Q: The target is a SUF system NifU family Fe-S cluster assembly protein from a Deltaproteobacteria bacterium.

Target sequence: MLSTADPLDALYRDVVLEHYRKPRNRKPLNHPSASALVQNPLCGDQVRVEIRLERDRLSEVSVRARGCSITVAAGSVMTELVRGCSAQEVRGLMTALRQIVYGEPAASALDDRLRAFARVAQLPARERCALLPWEGLVQALESDSSAA

Starting minibinder sequence: NKVTLEDAEFFLLDLLKFVVRQVGSKSAKKMAKKFRKEFKKLRGASAKEVERFLNDLEKALKKEAKGADKKIRTSVEYQQKFLRSFLKEALANQ

Computed backbone of the complex, before any changes:
Amino acid sequence: MLSTADPLDALYRDVVLEHYRKPRNRKPLNHPSASALVQNPLCGDQVRVEIRLERDRLSEVSVRARGCSITVAAGSVMTELVRGCSAQEVRGLMTALRQIVYGEPAASALDDRLRAFARVAQLPARERCALLPWEGLVQALESDSSAA
Amino acid sequence: NKVTLEDAEFFLLDLLKFVVRQVGSKSAKKMAKKFRKEFKKLRGASAKEVERFLNDLEKALKKEAKGADKKIRTSVEYQQKFLRSFLKEALANQ
Repeated sequence: MLSTADPLDALYRDVVLEHYRKPRNRKPLNHPSASALVQNPLCGDQVRVEIRLERDRLSEVSVRARGCSITVAAGSVMTELVRGCSAQEVRGLMTALRQIVYGEPAASALDDRLRAFARVAQLPARERCALLPWEGLVQALESDSSAA
Repeated sequence: NKVTLEDAEFFLLDLLKFVVRQVGSKSAKKMAKKFRKEFKKLRGASAKEVERFLNDLEKALKKEAKGADKKIRTSVEYQQKFLRSFLKEALANQ
């Protein structure tokens, strides 16, 4: 339940609402290294992720989401967090977000933009809405790697 | 950042889409259309009119989700409570 005194509700407003009102990095990439299209089978949400890799690190990420506000916000936040990341670092961030949205213990030093999704743990069956863009990013990263 | 009526509308649409997707009935789709239209009438509405809207929505959601499994029913219940807080905050901010 939202409350102005609850720090978690304040974080949700400052990050999640901001990112669905003004989604970042939606412009299609010119000549992406890889792309993926993923769907949430429960709600039908779709996310297209495009990436550019330089020296095995993400130099550019684009996300276009057709879905709920949680999915749109999560995609936008993801594009800001993963710039410069390796595939391994991306998987680490995704694991942390999964812990947050399923209400599991997570590292205390996590970026506030991930912690902002903690309210999703109180919305059963909505956890994947937050994770869908990350699934697309991982899929894109796996399709670009030559099966390392 | 202050919550607006537009923010509450987006969350309502998310909730209605969730229920229609999970239930899949003509009745759920008709309910979703009704409450989308009713929400647009809330611009300038009194707190009493908004409370009536929220109470009617809660009853309708419970009816439509009755046959769904427990996880889905619980999620709908929590999401409508979240919307109630959201909309009340939006009214306080006008």

A: Nothing here is measured; all structures and effects on binding are a model's predictions.

Q: Binder R21, in helix 1, touches target C43 and hydrogen-bonds to its backbone. Could R21K give a tighter hold?

A: No, the predicted hold stays similar, so the parent sequence stands. Lysine loses the hydrogen bond but still touches C43, which may be enough here.

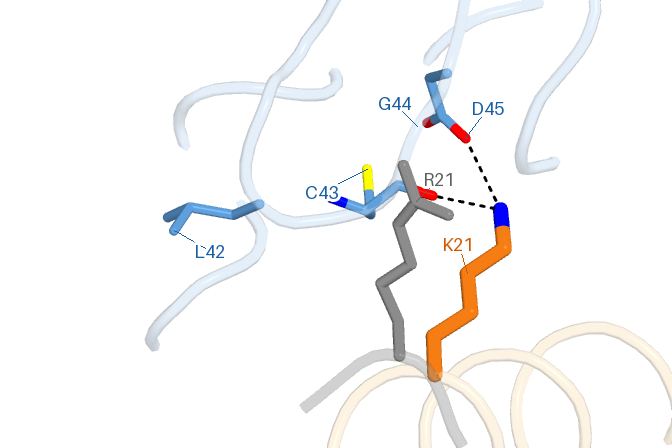
R21K beside target C43 and G44, with the old side chain gray, the new one orange and target residues blue. Dashes in these pictures mark polar contacts in a single prediction; the text follows the consensus of the predictions, so the two can differ.

Q: Binder S75, in helix 4, touches target P124 and hydrogen-bonds to its backbone. Would the S75T mutant improve our hit?

A: Yes, a predicted improvement, and it becomes the parent sequence. Threonine rests against target L123 and A125 and bonds to the A125 backbone. Binder T74 and Y78 gain contacts, while K71 and Q79 lose some. The added methyl probably seats the helix more snugly.

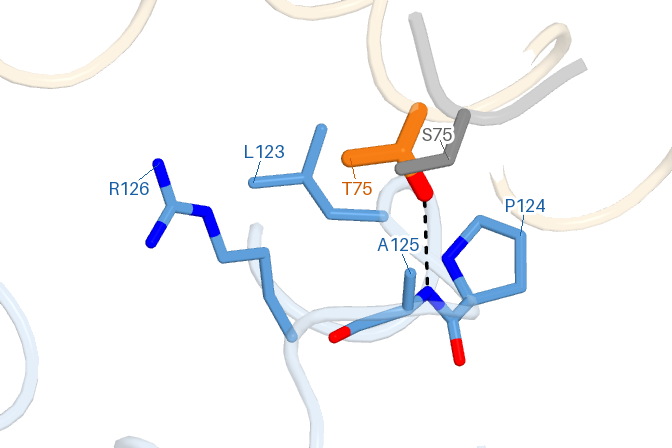
S75T beside target L123, P124 and A125.

Q: Does the binder bind better with T75A, replacing that threonine against target L123 and A125?

A: No, it is predicted to bind far worse, with no reliable placement on the target. Alanine lacks the hydroxyl that serine and threonine share, suggesting that the hydrogen bond matters.

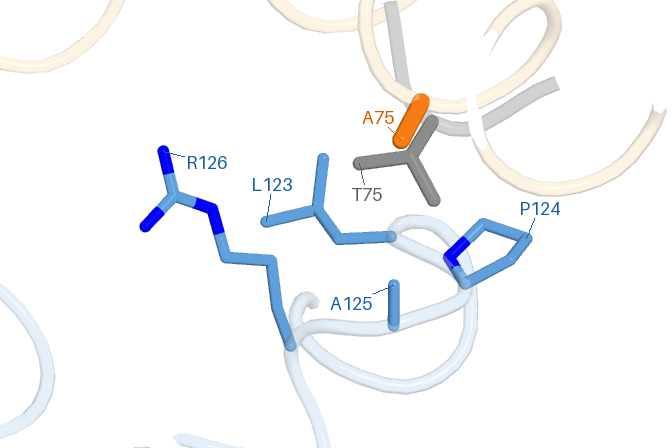
T75A beside target L123, P124 and A125.

Q: Binder D7, in helix 1, touches target L17 and forms a salt bridge with target R21. Could D7V tighten the hold?

A: No, the modelled hold is far looser. No dependable complex emerges, plausibly because uncharged valine cannot pair with the arginine.

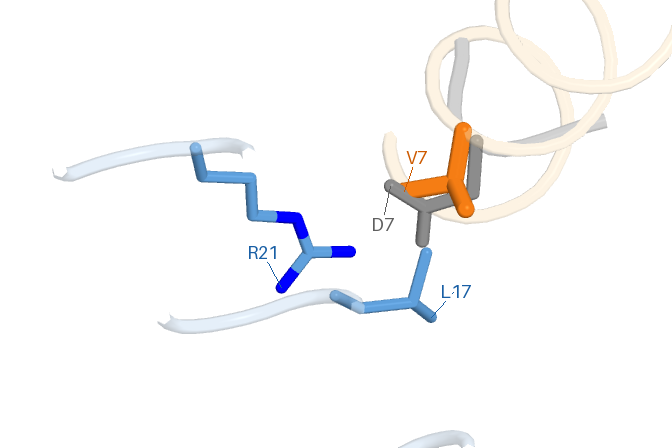
D7V laid onto the parent's pose, near target L17 and R21.

Q: Binder D14, in helix 1, touches target C68 and hydrogen-bonds with target S69 and R126. Would the D14G swap be an improvement?

A: No, a large predicted setback, leaving the binding arrangement uncertain. Glycine removes the side chain's hydrogen-bond acceptors and may also loosen the helix.

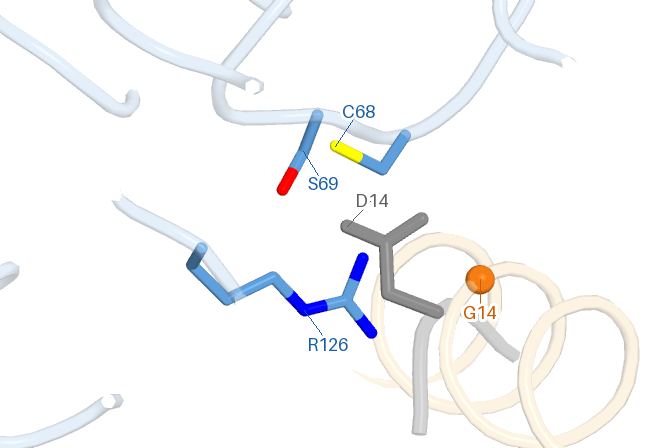
D14G near target C68, S69 and R126.

Q: In helix 4, binder Q79 touches target L123 and hydrogen-bonds to target R126, while binder F86 lies against target R13. Is binding better with Q79R and F86Y?

A: No, it is predicted to be far worse, with no trustworthy pose. The new arginine might repel R126, but neither swap can be blamed separately.

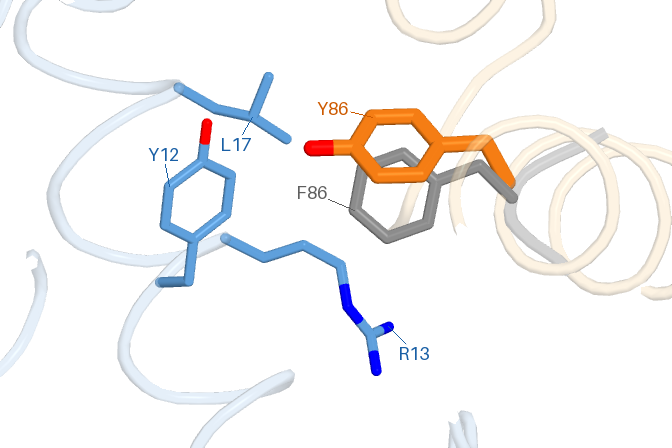
F86Y laid onto the parent's pose, near target Y12, R13 and L17.

Q: In helix 1, binder F10 contacts target Y20, and binder F18 contacts target A125 and R126. Could F10W with F18Y give a tighter hold?

A: No, a far looser one is predicted. The model cannot place this mutant with confidence. Extra bulk or polarity may fit poorly, though either swap could be responsible.

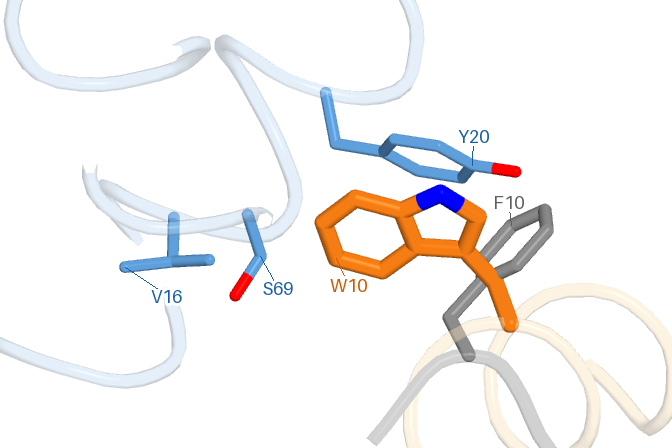
F10W near target V16, Y20 and S69.

Q: Would Q79E, changing the glutamine that meets target L123 and R126, improve on the parent sequence?

A: Yes, a computed improvement, and it is carried forward. Glutamate touches both residues and forms a salt bridge with R126. It likely helps by adding a complementary charge while keeping glutamine's reach.

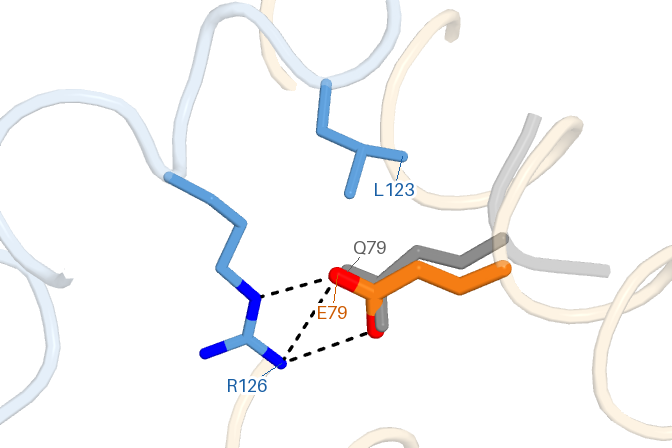
Q79E beside target L123 and R126.

Q: Binder F18 still lies against target A125 and R126. Does F18Y alone make binding better?

A: No, predicted binding is worse. Tyrosine keeps the R126 contact but loses A125, and despite gains elsewhere, binder K2 and D14 lose backbone hydrogen bonds. A hydroxyl may be unwelcome beside the nonpolar alanine.

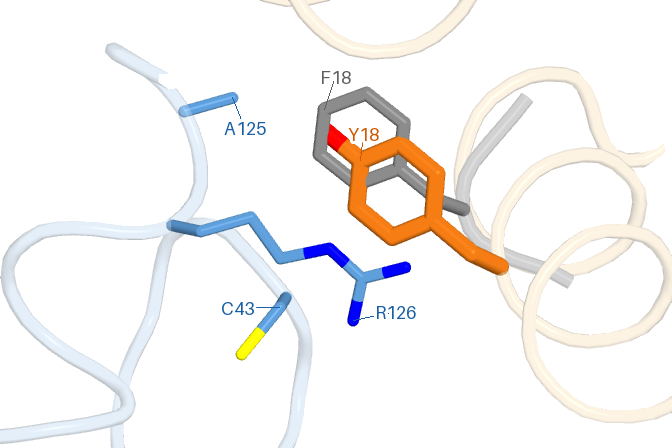
F18Y near target C43, A125 and R126.

Q: Binder F82, in helix 4, touches target Y12 and R119. Could F82Y tighten the hold?

A: No, the modelled hold is similar, and the swap is left behind. Tyrosine keeps R119 and trades Y12 for target L2, apparently an even exchange.

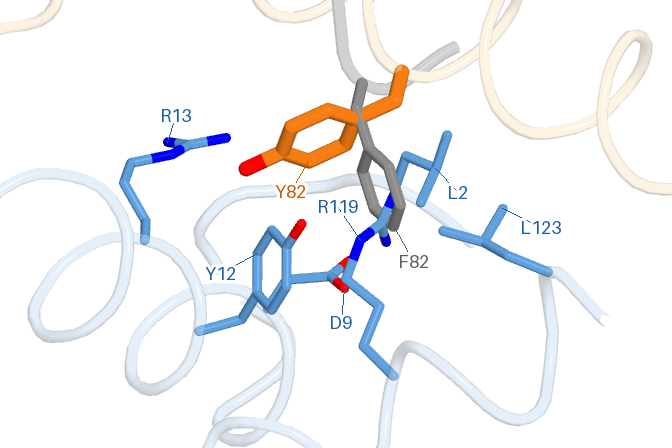
F82Y near target L2, Y12 and R119.

Q: In helix 1, binder V20 has no lasting target contact. Binder R21 bonds to target C43, touches target G44 and sits near target R66. Would V20A with R21K improve our hit?

A: Yes, a predicted improvement, and both join the parent sequence. Lysine keeps the C43 backbone bond without the close approach to positive R66. Binder D14 trades its backbone bond to target R126 for a salt bridge, and binder F11 and K71 gain contacts. Reduced repulsion may help, but R21K alone is neutral in the starting design, so the credit is unresolved.

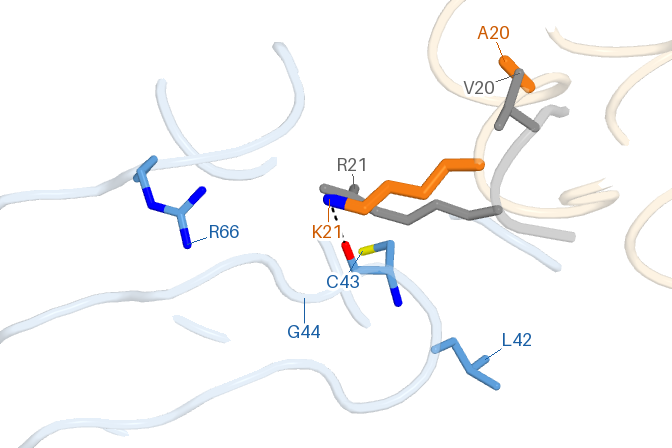
R21K and V20A with target C43, G44 and R66.

Q: Binder G67 sits in a loop, making no consistent contact with the target. Is binding better with G67N?

A: No, it is predicted to be about the same, so glycine stays. Asparagine also fails to engage the target, and binder F82 loses its contact with target L2 at no apparent cost.

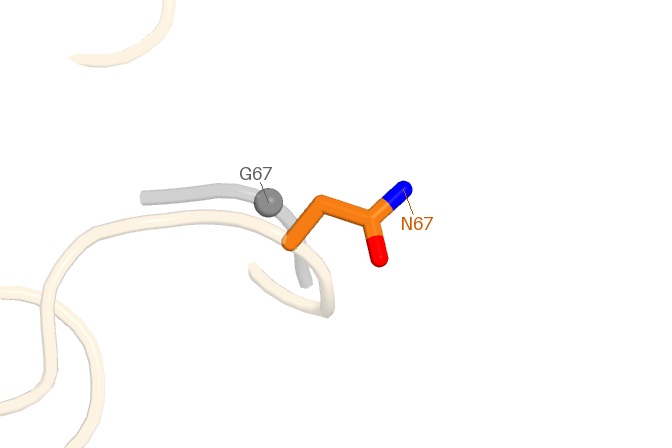
G67N, with no target residue near enough to draw.

Q: Binder K21 bonds to target C43, while binder I72, in helix 4, only grazes target A125. Could K21A with I72K give a tighter hold?

A: No, the computed hold is looser. Alanine loses C43, K72 still just brushes A125, and binder D14 loses its salt bridge. The shortened side chain at position 21 is a plausible cause, though I72K may contribute.

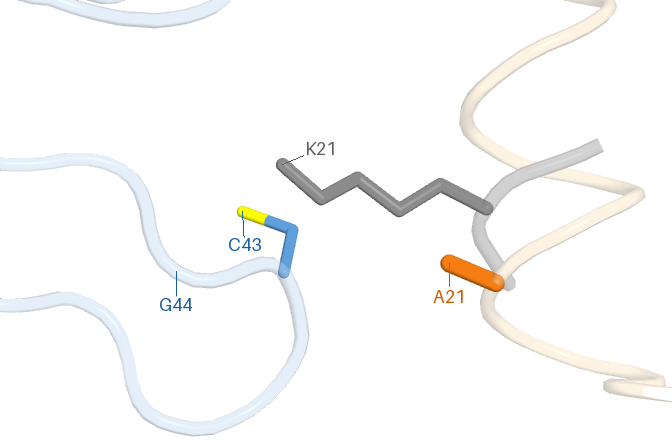
K21A near target C43 and G44.

Q: In helix 4, binder Y78 touches target Q122, and binder F82 now touches target L2, D9 and Y12. Would a mutant with Y78R and F82I be an improvement?

A: No, a large predicted setback. Arginine keeps Q122 and bonds to its backbone, but isoleucine only skims target R119 and L123, and binder F11 and K71 lose contacts. Lost packing probably outweighs the new bond, although the swaps' effects cannot be separated.

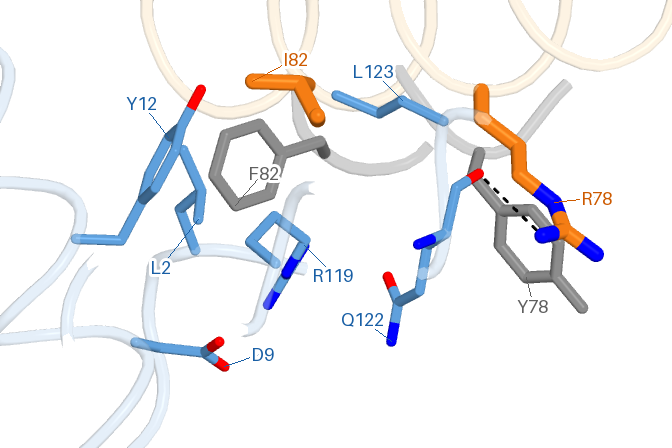
F82I and Y78R near target Y12, R119, Q122 and L123.

Q: Does the binder bind better with F82M, replacing that same ring against target L2, D9 and Y12?

A: Yes, better binding is predicted, and this mutant becomes the parent sequence. Methionine gives up L2 but spans target D9, Y12, R119 and L123, while binder K71 gains a salt bridge with target E127. A long, flexible side chain seems to follow this surface better than a rigid ring.

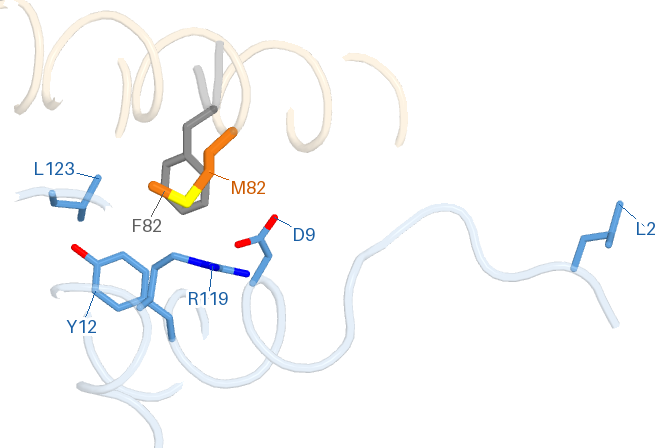
F82M among target D9, Y12, R119 and L123.

Q: Binder D14 hydrogen-bonds to target S69 and pairs with the charge of target R126. Could D14S tighten the hold?

A: No, the predicted hold is far looser. Serine touches target C68 and hydrogen-bonds to R126, but the salt bridge and S69 bond vanish, and binder D7 and F10 leave target L17. As with glycine, losing the carboxylate likely removes an anchor for helix 1.

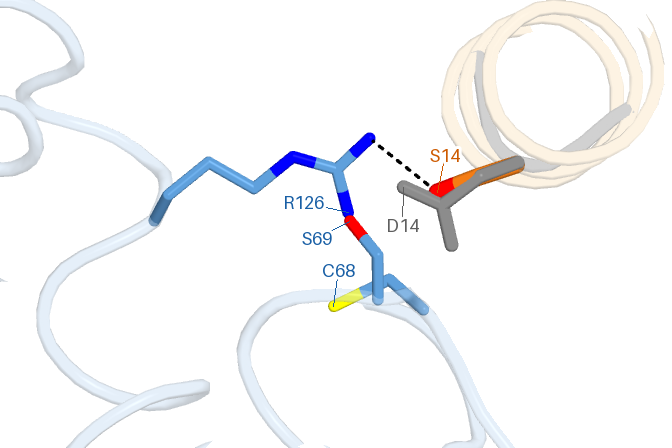
D14S near target C68, S69 and R126, with the parent laid onto the new pose.

Q: Which design comes out best overall?

A: The one carrying V20A, R21K, S75T, Q79E and F82M. It is predicted to bind far better than the start, with a confidently modelled interface.

Final sequence: NKVTLEDAEFFLLDLLKFVAKQVGSKSAKKMAKKFRKEFKKLRGASAKEVERFLNDLEKALKKEAKGADKKIRTTVEYEQKMLRSFLKEALANQ

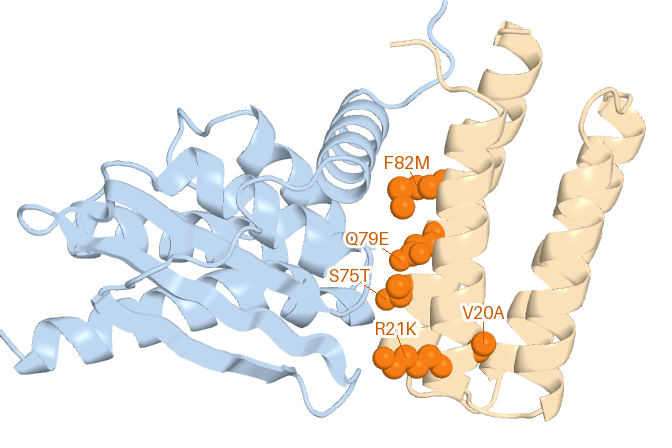
The final complex, with the target pale blue, the binder pale orange and side chains changed from the start as orange spheres.

Q: What does this target want from a binder?

A: The predictions favor acidic side chains facing its arginines: binder D14 and E79 at target R126, and binder D7 at target R21. They favor threonine at binder position 75, combining a backbone hydrogen bond with packing around target L123 and A125. Position 21 appears to need a long hydrogen-bond donor that reaches target C43.

For nonpolar packing, they favor phenylalanine over tyrosine at binder position 18 and flexible methionine at 82. Binder F10, Y78 and F86 also line the interface, though their swaps come only in pairs, so the case for each is less certain.

They argue against removing the acids at binder positions 7 and 14 or the hydroxyl at 75 and, more tentatively, against a positive charge at 79 or a shorter, branched side chain at 82.